# Fitting a helical minibinder to a VHS domain

A tryptophan near the end of the target chain offered a broad aromatic face at one edge of the binding site. From there, a strip of nonpolar side chains ran past an aspartate to a second tryptophan and nearby arginines. The target was a VHS domain-containing protein from Rhabditida, possibly represented by just one domain, and the binder was an 83-residue minibinder. All structures and binding effects here were calculated, and only experiments could confirm them.

Target sequence: MPIFGEAPSPYDETVEKVTAETCTTENWTLILDICDRVIADQNKGAKLCLLSVKKRLNHRDPHVVLLALSLLDSLWSNCGVAFRREVSSREFSQELSFKATHVSWEHFIDMR

Starting binder: MEEEIRRLIRRLERLVEEAEREEDEERKIYLAISIIKNVYVLLERAIDVPSEELRREVERAVEEAAERVRRMLEELIERQRRR

Folding the sequences together gives this model.
């Protein structure tokens, strides 16, 4: 069993760029480029992209998390039924439930 | 500024009610994503609020929304498992 971090995804670099803590607002050009790439990657794009997004959702910086949620919202809206099914999976629903359990005012203030 | 934060609280409350009423699993998941996103927006906007009263309102709204979303998702996960 591996003891190191998450498996790499070809989407990691681009997803990290659009969710970087230095982004003050959404970078719509990059977000839409990611959506186009997911569509072009057909059967594999949704899962591979979501793998990268899940890593950013687990980031310690709440601003990174907010940008990742905005990216996730955009991917849901633009990447078709394959992406929506992947996000609606039991595995991802468990991740969302975990995220909801760990959001609080004190946690958010401490992470700033 | 104070009015904007109260509008965000009301938006959050409406989203939670909508998600609880939603019967479609995909729509419920999307609404859950939207609720969590709006919690982060609300917390970010409220970080510098000088009013202790408003800060407590934000804390209560966030805790309530988070608990209801968590409960909703756990029920959905259990339904998915039984299928």
């Amino acid at each position: 069993m591996p003891i190191f971090g998450e498996a790499p995804s070809p989407y990691d670099e681009t997803v990290e760029k659009v969710t970087a803590e230095t982004c003050t607002t959404e970078n719509w050009t990059l977000i839409l480029d990611i959506c186009d790439r997911v569509i072009a990657d057909q059967n594999k794009g949704a899962k591979l992209c979501l793998l990268s997004v899940k890593k950013r959702l687990n980031h310690r910086d709440p601003h990174v998390v907010l940008l990742a949620l905005s990216l996730l919202d955009s991917l849901w809206s633009n990447c078709g039924v394959a992406f929506r099914r992947e996000v609606s999976s039991r595995e991802f629903s468990q991740e969302l439930s975990f995220k909801a359990t760990h959001v609080s005012w004190e946690h958010f203030i401490d992470m700033r | 500024m104070e009015e904007e934060i109260r509008r965000l609280i009301r938006r959050l409350e409406r989203l939670v009610e909508e998600a609880e009423r939603e019967e479609d699993e995909e729509r419920k998941i999307y609404l859950a994503i939207s609720i969590i996103k709006n919690v982060y927006v609300l917390l970010e906007r409220a970080i510098d609020v000088p009013s202790e009263e408003l800060r407590r309102e934000v804390e209560r709204a966030v805790e309530e929304a988070a608990e209801r979303v968590r409960r909703m998702l756990e029920e959905l996960i259990e339904r998915q498992r039984r299928r």

The binder met the target with its second and third helices. On helix 2, I33, I36 and Y40 covered a surface that included target L69, L72 and L96, while Y30 and K37 engaged target D73. Helix 3 reached target W105 at one end and target R90 at the other. Each candidate carried several swaps and was compared with the running best, initially the starting binder.

## K37R, Y40A, E44S and I47V

With K37->R, Y40->A, E44->S and I47->V, predicted affinity fell sharply. Binder Y40 had covered target P62, V65, L66, L69, V103 and F108, a patch that alanine left mostly bare. Binder R37 hydrogen-bonded to target S70 but lost lysine's salt bridge to target D73, and serine dropped the bond to target H63. The stripped patch and broken ion pair were plausible causes.

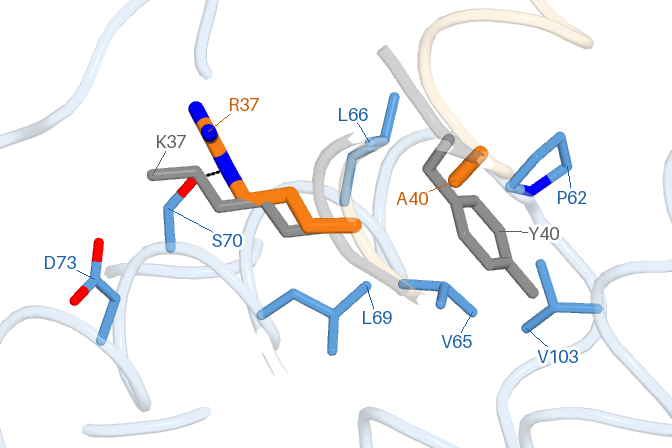
Binder swaps Y40->A and K37->R near target L66, L69, D73 and V103, with old side chains gray, new ones orange and target residues blue. Here and below, any dashes link polar atoms that lie close in one sampled model; the text counts only contacts that most of the models share.

## I47V and E63D

I47->V and E63->D left predicted affinity about level. At the end of helix 2, valine kept contact with target R112 and traded target I109 for F108. Binder D63 only grazed target S104. Neither position seemed sensitive to a slightly shorter side chain.

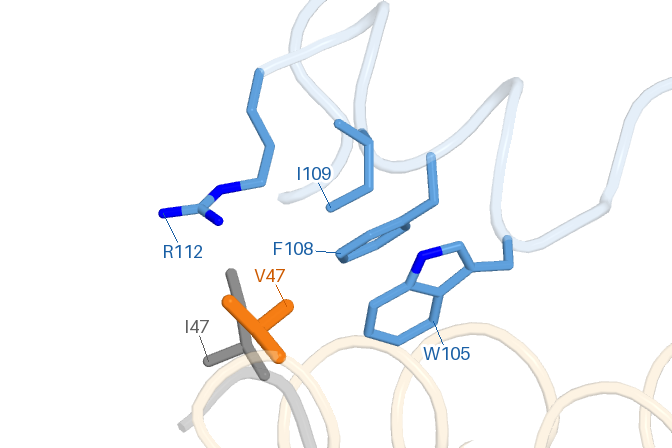
Binder I47->V beside target F108, I109 and R112.

## I47L and E59Y

The calculation was indifferent to I47->L with E59->Y. Leucine retained target R112 but released I109, while binder position 59 left target W105 and merely brushed R112. These outlying contacts appeared dispensable, and the starting binder remained the running best.

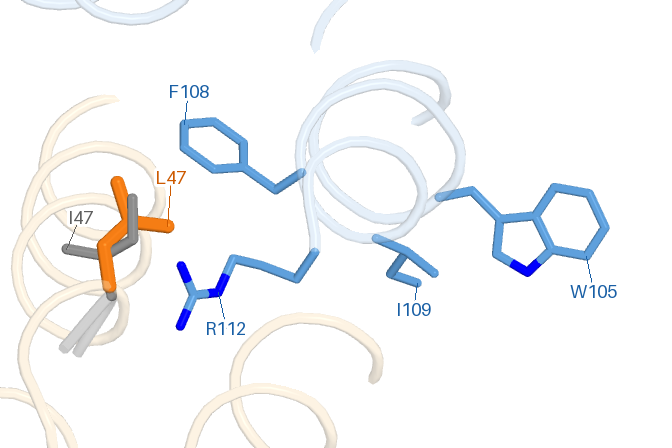
Binder I47->L beside target W105, I109 and R112.

## I33P, A46M, R55K and E59K

Predicted affinity was far lower with I33->P, A46->M, R55->K and E59->K. Proline still touched target L72 and L96, but it lacks the backbone NH that a helix needs and may have distorted helix 2. The other swapped positions all lost target W105, and binder E26 lost its salt bridge to target R84.

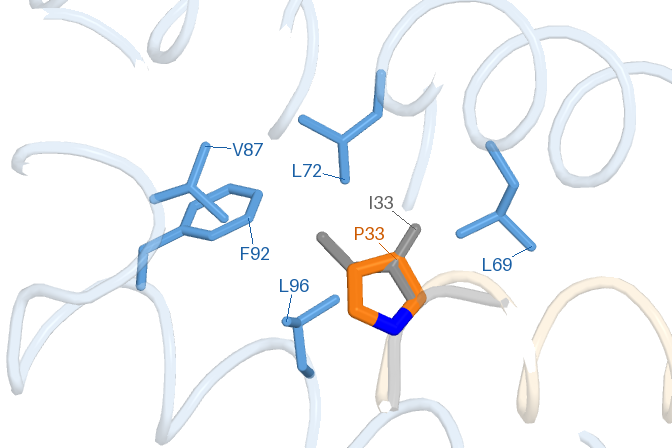
Binder I33->P next to target L72, V87 and L96.

## I29Y and R70E

I29->Y and R70->E made no appreciable difference to predicted affinity. Isoleucine had touched target V87 and S88. Tyrosine added target W76, S93 and L96, hydrogen-bonding to S93 and the V87 backbone, while binder E70 rested against target T101. There was room for a ring, but the extra contacts brought no net benefit.

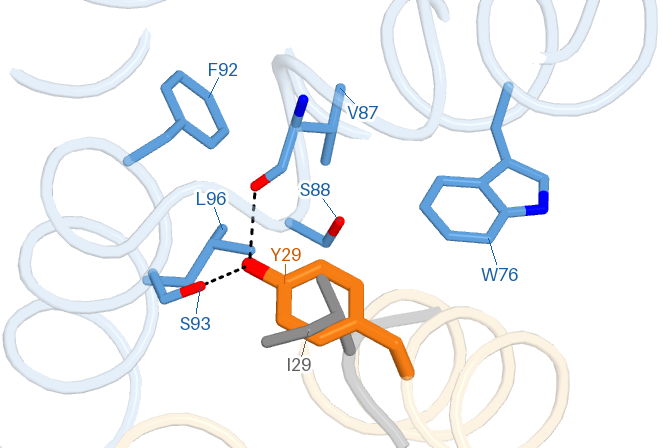
Binder I29->Y among target W76, V87, S88, S93 and L96.

## E44M and R81E

Predicted affinity held steady after E44->M and R81->E. Methionine replaced a hydrogen bond to target H63 with nonpolar contact against H63 and L66, perhaps an even trade. Binder E81 lay against target R90, but the opposite charges formed no salt bridge.

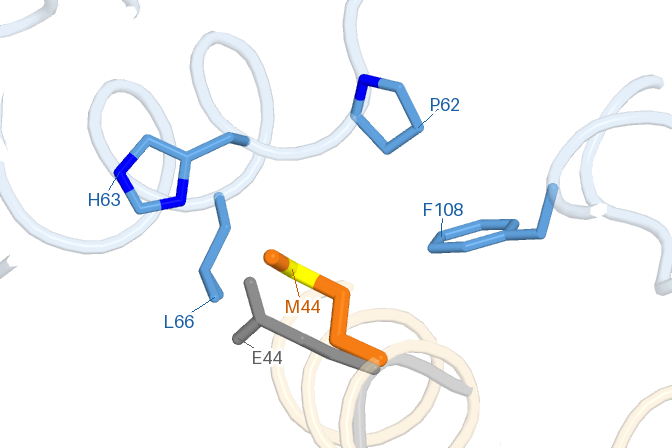
Binder E44->M near target H63, L66 and F108.

## Y30L, L43Y, L73I and E74L

The calculation disfavored Y30->L, L43->Y, L73->I and E74->L. Binder Y43 reached further, adding target V103, S104 and a hydrogen bond to the W105 backbone, and binder I73 added target S93. However, the new leucines could not preserve the hydrogen bonds from binder Y30 to target D73 and binder E74 to target S97. Those losses may have outweighed the gains.

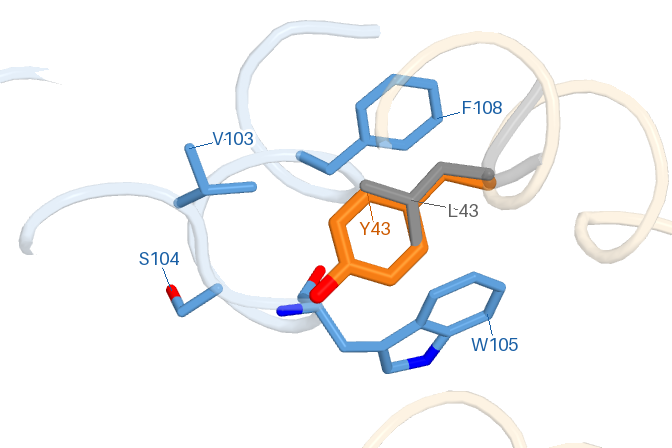
Binder L43->Y against target V103, S104, W105 and F108.

## I29T and L43M

With I29->T and L43->M, predicted affinity rose, and this candidate became the running best. Threonine kept target V87 and S88 and added W76. Methionine kept target W105 and F108 and added V103, its flexible chain plausibly suiting that uneven nonpolar surface. The gain came despite losing the salt bridge from binder E26 to target R84, and it could not be assigned to either swap alone.

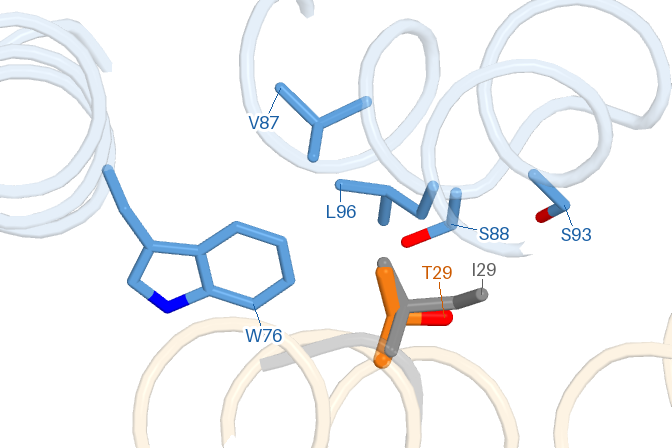
Binder I29->T beside target W76, V87 and S88.

## I36T, E44S, E74F and Q80E

I36->T, E44->S, E74->F and Q80->E lowered predicted affinity steeply. Threonine still met target L69 and L96, but brought a hydroxyl to a nonpolar surface. Binder F74 lost the hydrogen bond to target S97, and binder E80 kept the bond to the target R90 backbone but lost that to S88. Position 44 contributed little contact before or after.

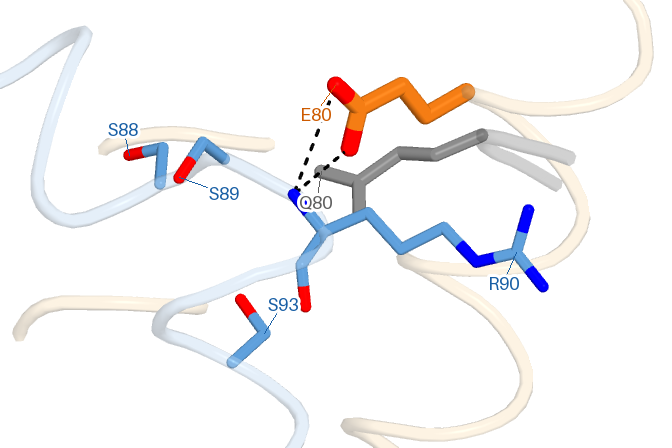
Binder Q80->E near target S88, S89 and R90.

## E26Y, I33L, I77L and R81Y

A large drop in predicted affinity followed E26->Y, I33->L, I77->L and R81->Y. Binder Y26 added target R85 and S88, L77 kept the same partners, and Y81 made no lasting contact. Binder L33 lost target L72, while binder Y40 lost target L69. Poorer central packing may have mattered more than the gains at the edge.

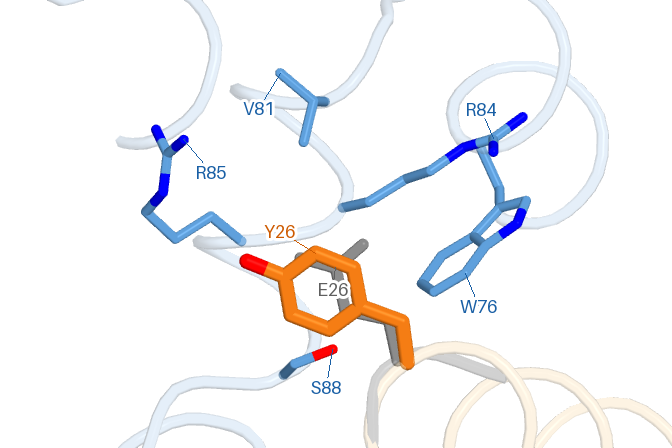
Binder E26->Y beside target W76, R84, R85 and S88.

## V39S, M43R, E59K and E63D

Predicted affinity was lower with V39->S, M43->R, E59->K and E63->D. Arginine kept methionine's partners and hydrogen-bonded to the backbone of target H102 and V103. Binder D63 bonded to the target W105 backbone, and binder K59 removed a like-charge pairing with target E106. The contacts did not explain the decline, though shedding water from polar S39 and charged R43 may have been costly.

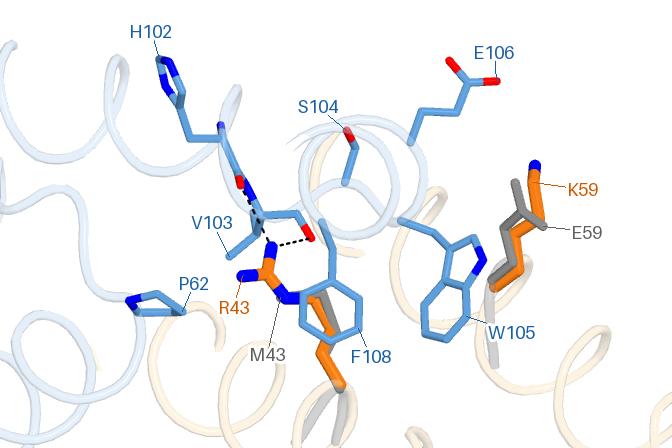
Binder M43->R and E59->K around target H102, V103, W105, E106 and F108.

## Y40F and V69A

Y40->F with V69->A was neutral in the calculation. Phenylalanine covered target P62, V65, L66, L69 and V103 just as tyrosine had, suggesting that the hydroxyl was dispensable. Alanine gave up only a glancing contact with target A100.

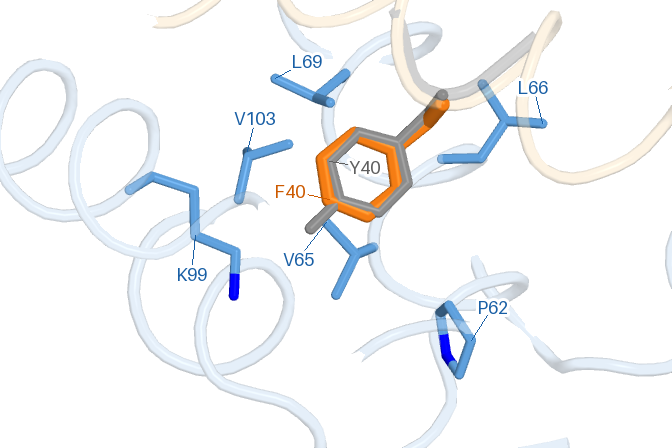
Binder Y40->F over target P62, V65, L66, L69 and V103.

## E26S, Y30F, A46N and L73M

The calculation strongly disfavored E26->S, Y30->F, A46->N and L73->M. Here, removing a tyrosine hydroxyl cost the hydrogen bond to target D73, although the ring stayed against D73 and W76. Binder S26 nearly lost target W76 and R84, N46 placed a polar amide against target W105, and M73 added target S93. The missing bond was one likely contributor.

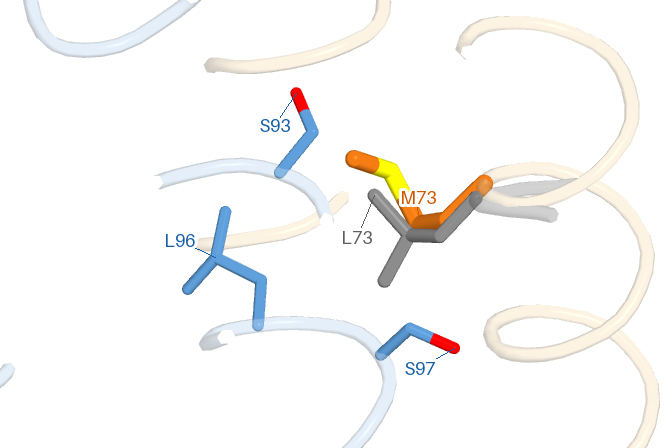
Binder L73->M next to target S93, L96 and S97.

## T29S and E44N

Predicted affinity hardly moved with T29->S and E44->N. Serine held target V87 and S88 but lost W76, and asparagine settled against target F108. Binder E26 regained its salt bridge to target R84. Both swapped positions seemed tolerant, and the running best still carried only I29->T and L43->M.

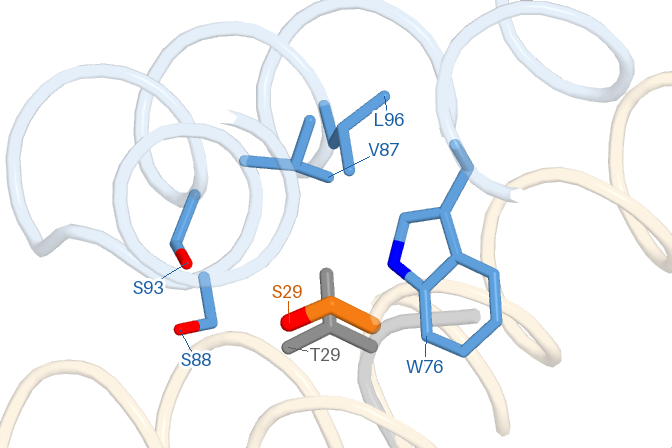
Binder T29->S near target W76, V87 and S88.

## E26Y, T29N, Y40L and M43V

After E26->Y, T29->N, Y40->L and M43->V, predicted affinity was much lower. Binder Y26 and N29 both left target W76, although N29 bonded to target S93. The smaller binder L40 lost target P62 and L69, and V43 lost target V103. The unchanged binder K37 also lost its salt bridge to target D73, suggesting that the disturbance spread along helix 2.

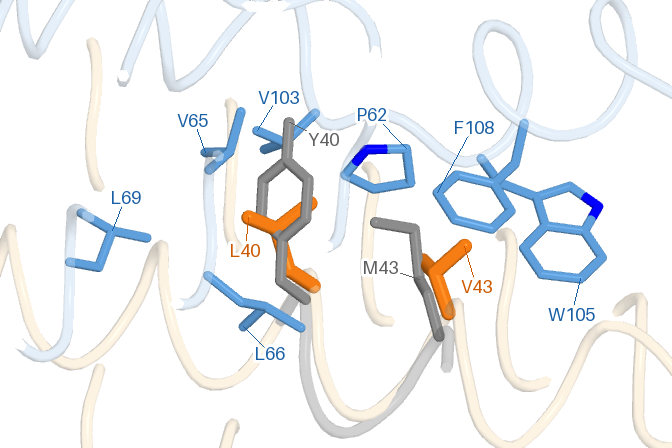
Binder Y40->L and M43->V facing target P62, L66, L69, V103, W105 and F108.

## E26M, I47A, V69A and Q80I

The calculation favored E26->M, I47->A, V69->A and Q80->I, which were all carried into the new running best. Methionine lay along target W76, R84 and R85, plausibly using the arginines' nonpolar stems. Binder A47 gave up target F108 and I109, but its backbone bonded to target R112, which also formed a salt bridge with binder D48. Binder I80 stayed against target R90 without glutamine's hydrogen bonds, and A69 changed little. No single swap could be credited.

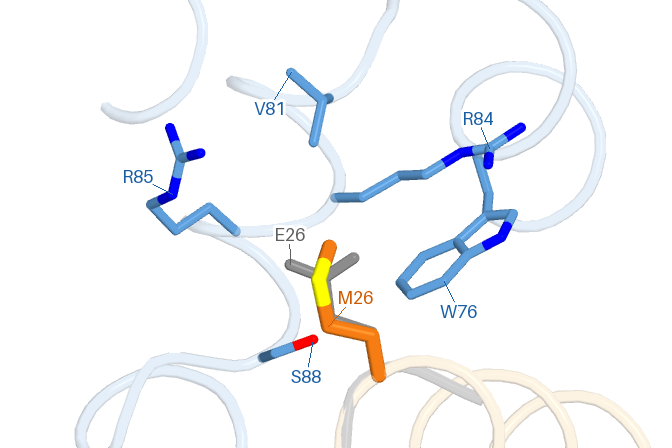
Binder E26->M along target W76, R84 and R85.

## Y40H, D48E, R70K and R81Y

Y40->H, D48->E, R70->K and R81->Y brought a steep fall in predicted affinity. Histidine, smaller and more polar than tyrosine, lost target P62. Binder E48 kept its charge but lost the salt bridge to target R112, suggesting that side-chain length mattered. Binder K70 loosened its hold on target T101, while Y81 met target R90.

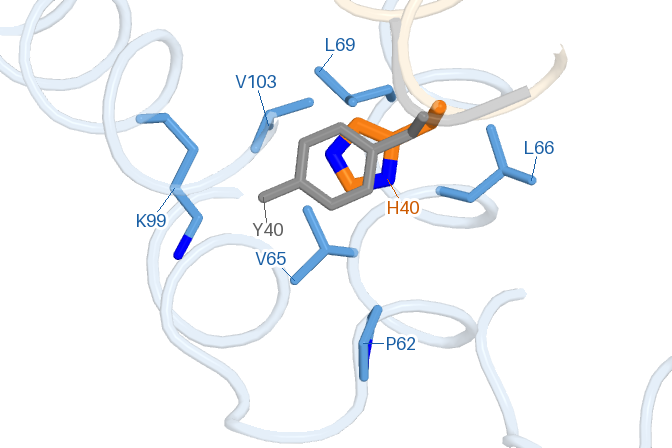
Binder Y40->H over target P62, V65, L66, L69 and V103.

## Y30W, V41F, A66M and L73N

Predicted affinity fell heavily with Y30->W, V41->F, A66->M and L73->N. Tryptophan touched target D73 and W76 without tyrosine's hydrogen bond. Asparagine bonded to the target S93 backbone but abandoned target L96, and binder E74 lost its bond to target S97. Binder F41 kept target L66 and M66 added target A100, apparently too little compensation.

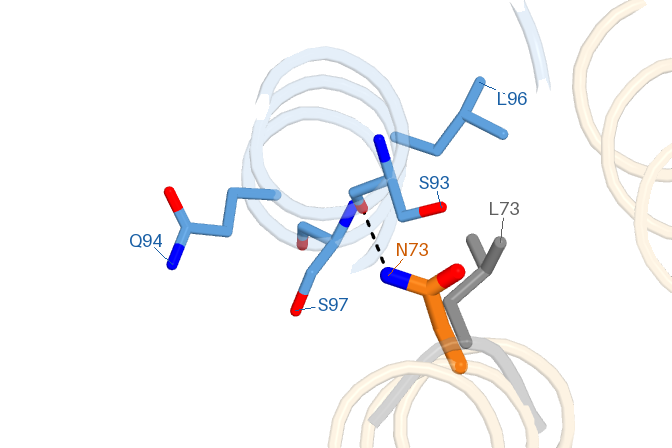
Binder L73->N beside target S93, L96 and S97.

## K37H and M43F

K37->H with M43->F was strongly disfavored by the calculation. Histidine stayed against target L69 and S70 but, being shorter and usually uncharged, made no salt bridge to D73. Phenylalanine kept methionine's partners and added target S104. The lost ion pair was the clearest suspect, although a rigid ring at position 43 could also have contributed.

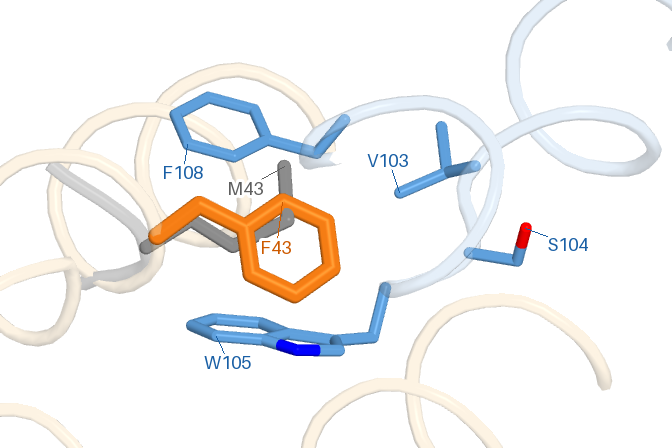
Binder M43->F against target V103, S104, W105 and F108.

## The resulting design

The overall best carried E26->M, I29->T, L43->M, I47->A, V69->A and Q80->I. Its predicted affinity was far higher than that of the starting binder, and its interface was modelled with confidence.

Final binder: MEEEIRRLIRRLERLVEEAEREEDEMRKTYLAISIIKNVYVLMERAADVPSEELRREVERAVEEAAERARRMLEELIERIRRR

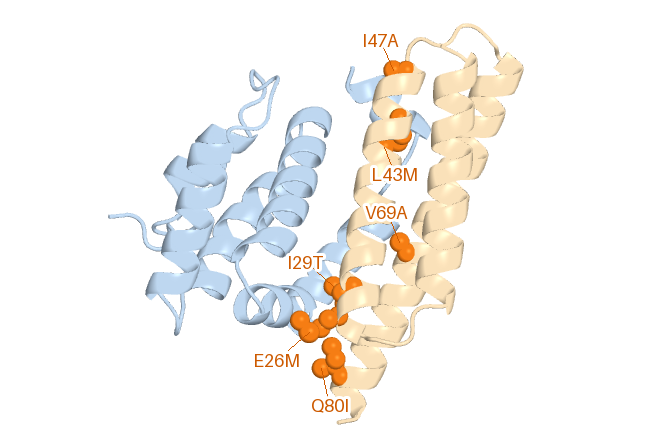
The final complex, with the target pale blue, the binder pale orange and side chains that differ from the start as orange spheres.

## What the target wanted

The predictions favored a nonpolar core with specific polar anchors, though grouped swaps made each assignment an inference. The core called for tyrosine or phenylalanine at binder position 40, over the patch around target L66, and for binder I33, I36 and L73 against target L69, L72 and L96. Flexible methionine at position 43 suited target V103, W105 and F108.

The main polar anchors were binder K37 and Y30, both engaging target D73. Every candidate that lost either bond had lower predicted affinity, as did those that broke the bond from binder E74 to target S97 or the bridge from binder D48 to target R112.

Binder positions 29, 44 and 47 accepted more variety. The favored combination used threonine at 29, alanine at 47, and nonpolar side chains at 26 and 80 against target arginines. The predictions argued against proline within helix 2, smaller or more polar residues in the core, and giving up an anchor for extra contacts elsewhere.